# Designing a minibinder for an AraC family regulator

The target is an AraC family transcriptional regulator from Paenibacillaceae, possibly a single domain of it.

Target sequence: MSVEIVERPTLLAAVIQVPRDGAKVREAWKQVEVLLADHPAVADRENGLVFIPEWQWKTGVETLWVGVEIRDAEGLPQGLQTVSLPARTYARIRVRGDKQRMWETYEELSAWFRSGPYERDTEEGSLGFESNPLHPVNPFDIPADEINDFHFDIYAPIKQP

Starting binder sequence: QSLSESEKKKKKEKFRAKLFEKMDEMAEEQKREKKGGRRRRRKSREEFEEEFREFLKQFADDDDVDYYYFIFQLFYVRLFDYDDVQ

The two are predicted to dock like this:
Amino acid sequence: MSVEIVERPTLLAAVIQVPRDGAKVREAWKQVEVLLADHPAVADRENGLVFIPEWQWKTGVETLWVGVEIRDAEGLPQGLQTVSLPARTYARIRVRGDKQRMWETYEELSAWFRSGPYERDTEEGSLGFESNPLHPVNPFDIPADEINDFHFDIYAPIKQP
Amino acid sequence: QSLSESEKKKKKEKFRAKLFEKMDEMAEEQKREKKGGRRRRRKSREEFEEEFREFLKQFADDDDVDYYYFIFQLFYVRLFDYDDVQ
Repeated sequence: MSVEIVERPTLLAAVIQVPRDGAKVREAWKQVEVLLADHPAVADRENGLVFIPEWQWKTGVETLWVGVEIRDAEGLPQGLQTVSLPARTYARIRVRGDKQRMWETYEELSAWFRSGPYERDTEEGSLGFESNPLHPVNPFDIPADEINDFHFDIYAPIKQP
Repeated sequence: QSLSESEKKKKKEKFRAKLFEKMDEMAEEQKREKKGGRRRRRKSREEFEEEFREFLKQFADDDDVDYYYFIFQLFYVRLFDYDDVQ
């Protein structure tokens, strides 16, 4: 298990804002899928994104944003918001395995930040995200009590000098 | 006063074992409430999360409680569905 430092370009996404609730996340993904089924603005149909308000880490995560990467915001259907993240550096770690491996992966990311020279950006407005491959199995289609194999990437924002 | 690396590893492994035991217990409780039929009898998400926070206060290092709670909240999204009956 290893954390990778990755630079990503500007990320623009079309999203639905939801409370922090797994059923609401799956509902939102379904709606994103319907609204953007053949939409030319979609830049990446292989991954579904869940954005996380990093600044709420101590006080409790209230809100998530569920969506897909887009090229531009022109012509988006009603019911979608946009998220725009600047080009920046992330700590990326892959979750692959059962619930124990998933927990350990979150712990390893935390330990990496605590032991190294990099600082996680938890300032107001800072978003991390999780990128979920939709193939061969779309995790948003699986109820929580049926899912037992997890595969996604965690992108945690690294604070700029 | 400081723990060796071996002692830190053992403490973390012990905590993780208690953590998963607690989560399995909570998941089984939620399944029994679901099979019992009425949504009004299930723990709310807030009650469920408060129970976990209290567990963390008992068994996690003080410096880690907020951080483990953050992990739990993200973890919970993937493992627990909450039906709101209010």

Every structure and every conclusion about binding here comes from computational prediction rather than measurement.

## Helix 3 and the surface around target M102

With binder replacements F70→L and L79→V, affinity probably stays level with that of the parent sequence, here the starting binder. In helix 3, L70 keeps target W57 but loses I52 and V61, while V79 keeps target F150 but loses K99 and M102. Both positions appear to tolerate smaller hydrophobic side chains. The parent sequence is retained, as it is whenever a variant fails to improve on it.

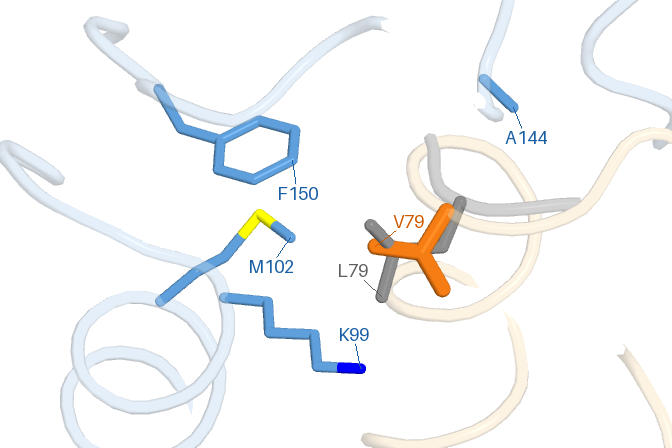
Binder L79→V beside target K99, M102, A144 and F150, with the old side chain gray, the new one orange and target residues blue. Each close-up shows one of several predicted models, with close polar atoms joined by dashes; the text goes by what most predictions agree on, which may be fewer bonds.

Owing to L74→F, V77→S and L79→M together, the complex is predicted to weaken. F74 and M79 keep their predecessors' partners, but S77 only grazes the target where valine lay against R20 and L64. Binder F70 also loses target I52. Reduced hydrophobic contact at 77, or crowding by the ring at 74, may be responsible.

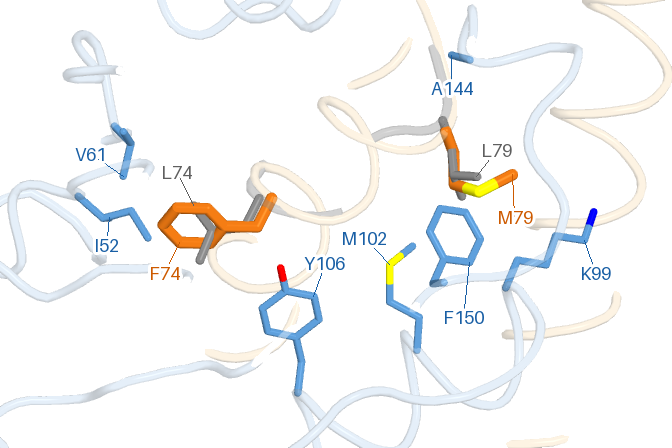
Binder L79→M and L74→F with target I52, V61, K99, M102, Y106 and F150.

Predicted affinity for the R16→S, F52→H, D66→E variant goes down. In helix 1, serine gives up arginine's salt bridge to target E107 and its contact with E104. In helix 2, H52 loses a marginal contact with target W103, while E66 still meets target W57 and K58. The missing charge pair is a plausible cause.

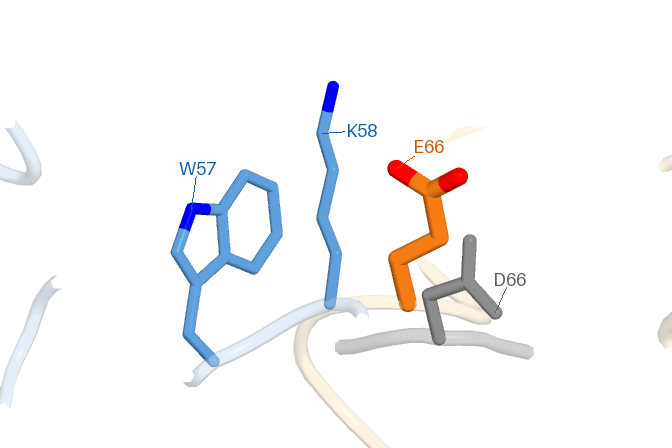
Binder D66→E beside target W57 and K58.

The L19→V, R78→Y variant's affinity probably sinks below that of the parent sequence. V19 still touches target W103, and Y78 preserves arginine's contacts with target M102, F150 and F152. However, the salt bridge to target E130 becomes a hydrogen bond, and the bond to N132 disappears. Arginine seems to suit this site by combining a long nonpolar stem with a charged tip.

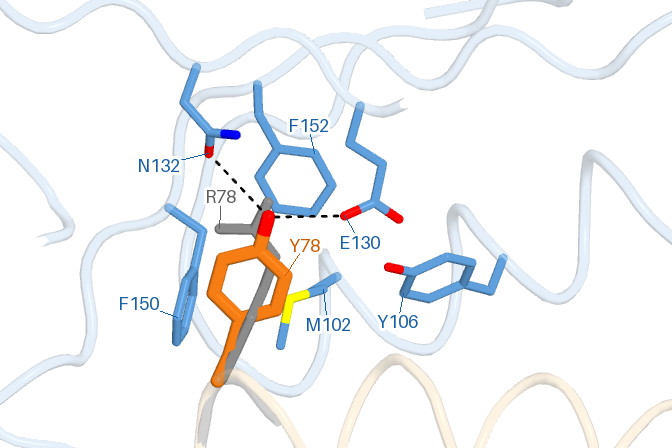
Binder R78→Y among target M102, Y106, E130, N132, F150 and F152.

With Q73→L, F75→V and R78→I, the modelled complex weakens. L73 cannot make glutamine's hydrogen bond to the backbone of target V61, and I78 keeps the nonpolar contacts but forfeits the bonds to target E130 and N132. V75 trades target K99 for Y106. Hydrophobic contact alone apparently does not make up for these polar interactions.

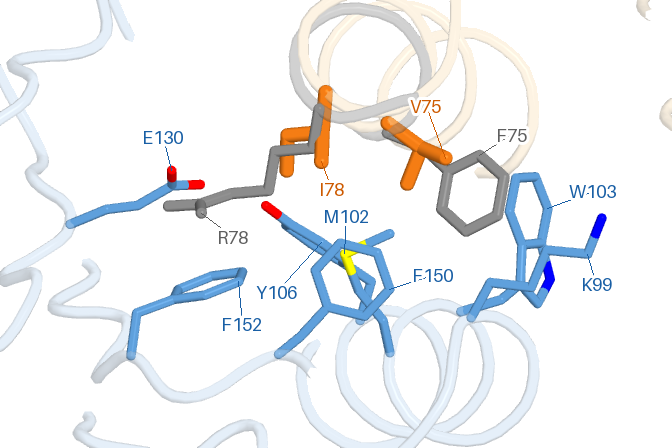
Binder R78→I and F75→V with target K99, M102, W103, Y106, E130, F150 and F152.

## The aromatic contacts around target W103 and W57

Predicted affinity for the M23→F, Y76→Q variant goes up. M23, in helix 1, has no consistent target partner, whereas F23 rests against target W103. Position 76 only brushes target R20 with either residue. The added aromatic contact is the likelier explanation, although the replacements are not tested separately. Both enter the parent sequence.

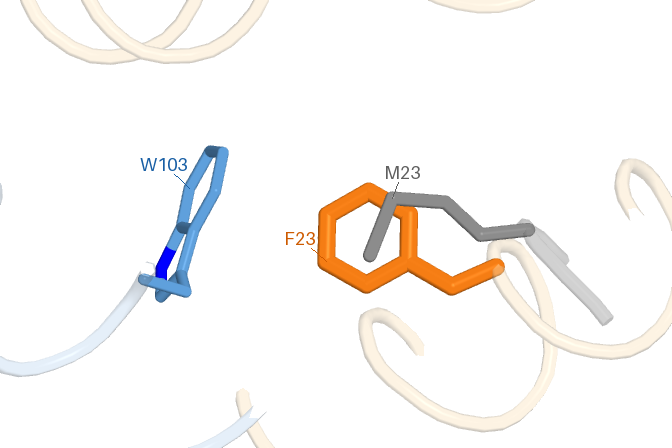
Binder M23→F beside target W103.

The F20→Y, F70→Y, Y82→F variant's affinity probably rises above that of this new parent sequence. Y20 keeps target Q100, loses W103 and gains a hydrogen bond to E104, an option that phenylalanine's ring lacks. Y70 retains target W57 and V61 but not I52. Loop residue 82 stays marginal to target D21, while nearby binder V85 gains target P19 and D21. The hydrogen bond may help, but the credit is shared, and all three replacements are carried forward.

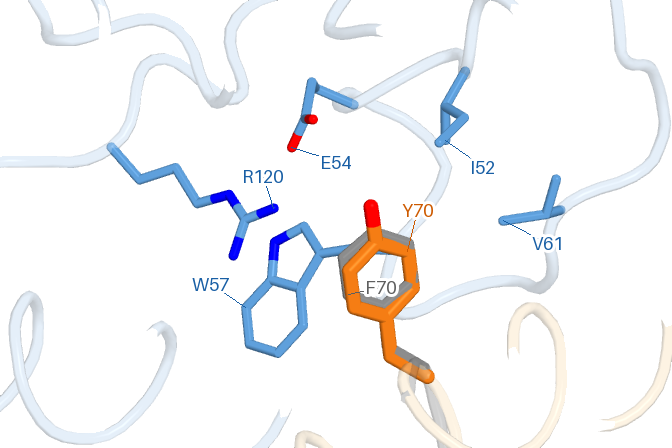
Binder F70→Y with target I52, E54, W57, V61 and R120.

With K31→A and V77→I, the complex is predicted to hold as before. Residue 31 has no stable target contact in either form. I77 stays against target R20 and exchanges L64 for D21, suggesting room for a slightly larger branched side chain. Neither replacement is kept.

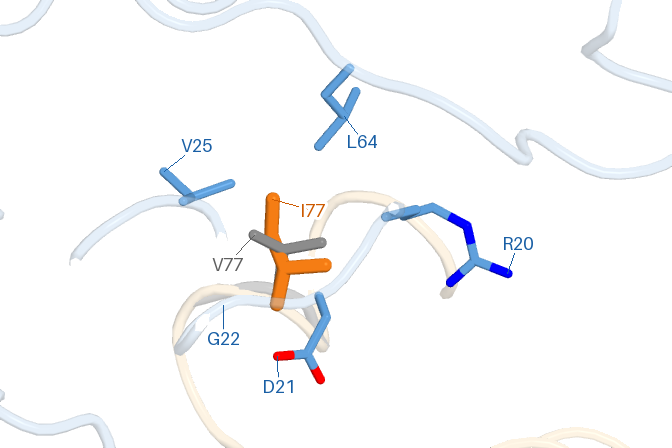
Binder V77→I beside target R20, D21, G22, V25 and L64.

Predicted affinity for the R45→Q, F75→S variant goes down. Q45 preserves the hydrogen bond to the backbone of target R20 and removes a close pairing of positive charges, which should be benign. S75, however, scarcely reaches the target, where phenylalanine covered K99, M102 and W103. Binder F52 and Y68 also lose target W103, so removing the ring plausibly loosens this whole cluster.

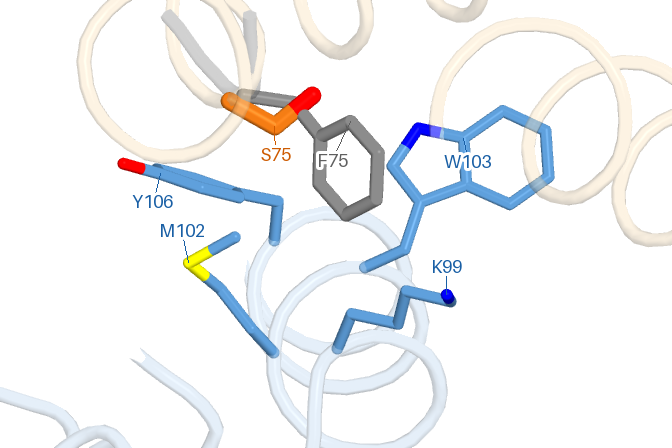
Binder F75→S with target K99, M102, W103 and Y106.

The L19→S, Y20→Q variant's affinity probably falls below that of the parent sequence. S19 still contacts target W103, though with less nonpolar surface to offer. Q20 only skims the target and lacks the hydrogen bond to E104, while binder F23 loses target W103. Helix 1 seems to need bulkier side chains along this face.

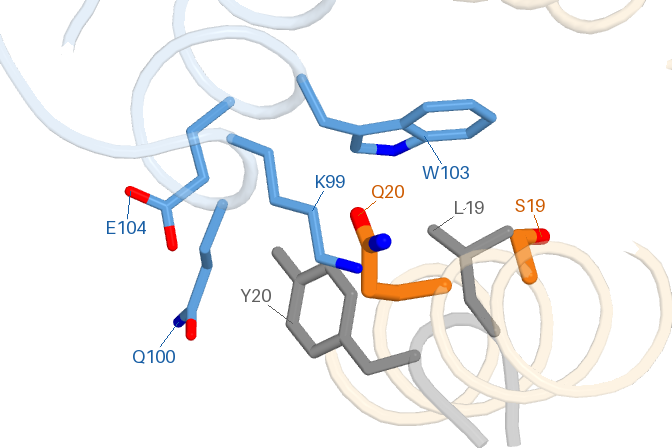
Binder Y20→Q and L19→S beside target K99, Q100, W103 and E104.

## The hydrophobic center and its charged rim

Owing to Y20→Q and L74→N together, the predicted complex weakens greatly. Q20 again lacks the bond to target E104. L74 lies against target I52 and Y106, whereas N74 leaves I52, meets W57 and hydrogen-bonds to Y106. That bond may not repay the cost of placing a polar amide in hydrophobic surroundings.

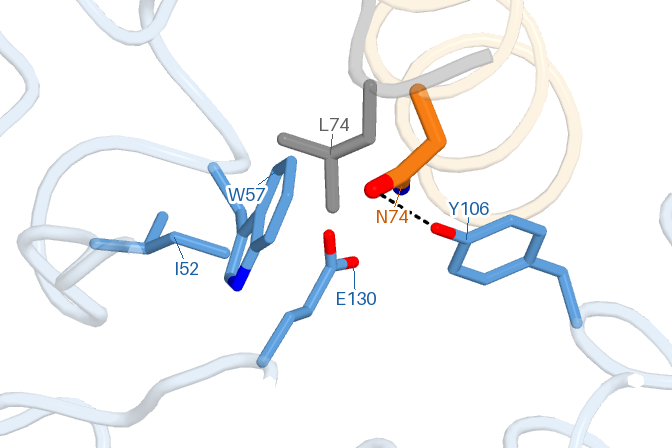
Binder L74→N with target I52, W57, Y106 and E130.

Predicted affinity for the Y20→Q, D24→L, D81→E variant drops sharply. Q20 touches target Q100 and W103 but makes no bond to E104, and L24 reduces the salt bridge with target K99 to simple contact. Loop residue E81 keeps the salt bridge to target R26 and adds A23 and A144. Binder Y68 also loses its hydrogen bond to target E107. The accumulated polar losses likely outweigh the added contacts.

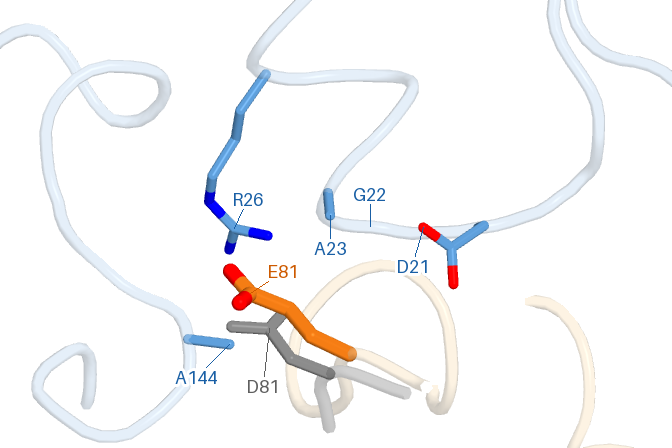
Binder D81→E beside target D21, G22, A23, R26 and A144.

The D24→L, R78→Y variant's affinity probably sinks far below that of the parent sequence. L24 finds no lasting target partner, and Y78 offers target E130 only a hydrogen bond, so the salt bridges to target K99 and E130 both vanish. Binder R16 also loses its bridge to target E107. Charge pairing thus appears important on both helices.

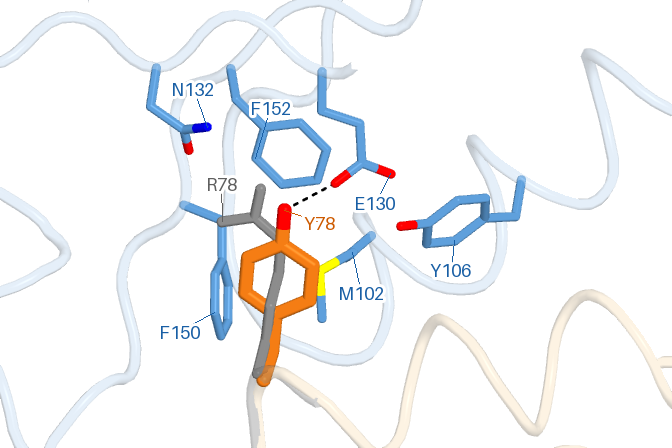
Binder R78→Y with target M102, Y106, E130, N132, F150 and F152.

With K34→R and F82→H, the complex is expected to weaken. R34 keeps the positive charge yet fails to reproduce lysine's salt bridge to target D145. H82, like phenylalanine, makes only glancing contact. The lost bridge may matter, but the contacts do not explain why arginine misses it.

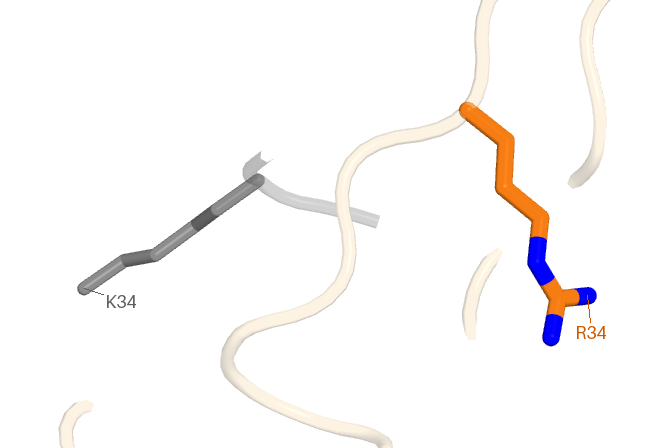
Binder K34→R, with the old binder laid onto the new pose and no target residue close enough to be drawn.

## Helix 3 near target E130

Predicted affinity for the F75→S, R78→Y variant goes down steeply. S75 gives up the ring's packing against target K99, M102 and W103. Y78 hydrogen-bonds to target E130 and N132 but loses M102 and the salt bridge. Each replacement has already appeared in a variant with lower predicted affinity, and together they seem to undermine neighboring anchors on helix 3.

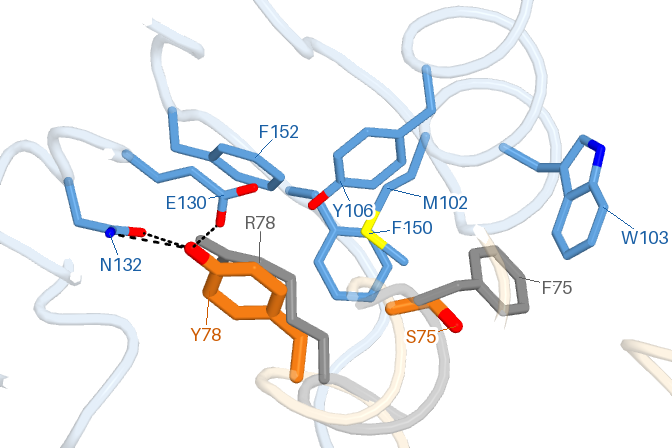
Binder R78→Y and F75→S with target M102, W103, Y106, E130, N132, F150 and F152.

The L19→S, V77→I, R78→Y variant's affinity probably lies far below that of the parent sequence. S19 hardly reaches target W103, which binder F72 also loses. I77, tolerated earlier, now meets target I52 and L64 instead of R20 and L64. Y78 again hydrogen-bonds to target E130 and N132, but these bonds seem a poor substitute for arginine's charge, especially with less packing at 19.

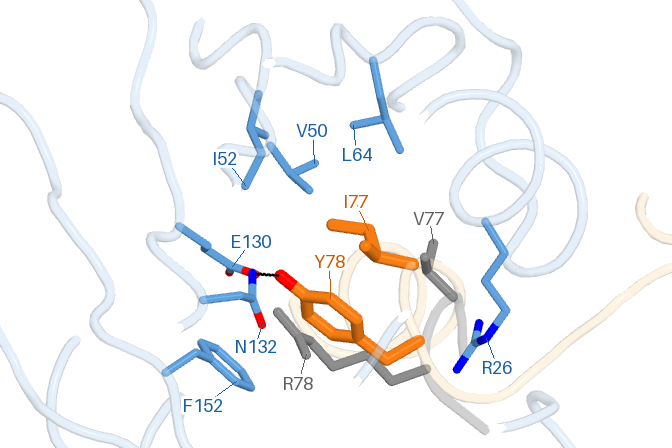
Binder R78→Y and V77→I among target R26, I52, L64, E130, N132 and F152.

## What the predictions favor

The best design carries F20→Y, M23→F, F70→Y, Y76→Q and Y82→F. Its predicted binding is far better than that of the starting binder, and its interface is modelled with confidence.

Final binder sequence: QSLSESEKKKKKEKFRAKLYEKFDEMAEEQKREKKGGRRRRRKSREEFEEEFREFLKQFADDDDVDYYYYIFQLFQVRLFDFDDVQ

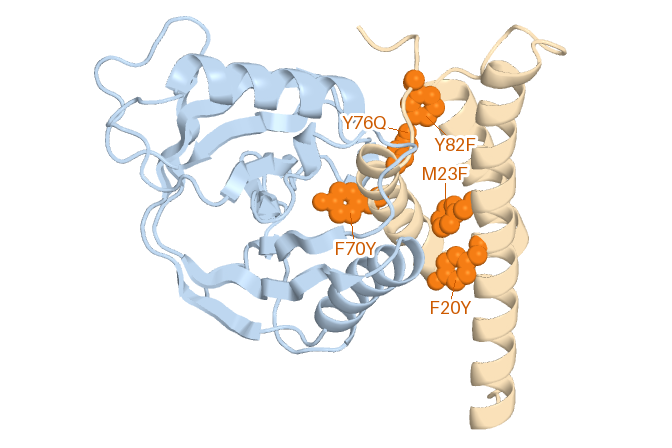
The whole final complex, with the target pale blue, the binder pale orange and side chains that differ from the start as orange spheres.

The predictions favor a hydrophobic cluster around target W103, built from binder L19, F23, F52, Y68, I71, F72 and F75. They also favor leucine at binder position 74 against target I52 and Y106, and tyrosine at 20 within reach of target E104. Binder positions 70, 77 and 79 appear more tolerant, accepting other side chains of largely nonpolar character.

Among polar contacts, the models favor binder R78, which lies along target M102, F150 and F152 while pairing with E130. They likewise support binder R16, D24 and K34 opposite target E107, K99 and D145, and binder Q73 at the backbone of target V61.

Because replacements always come in groups, these assignments remain inferences. The predictions argue against small or polar side chains at binder positions 19, 74, 75 and 77, against glutamine at 20, and against removing the charge at 16, 24 or 78, even when the new residue still touches the target.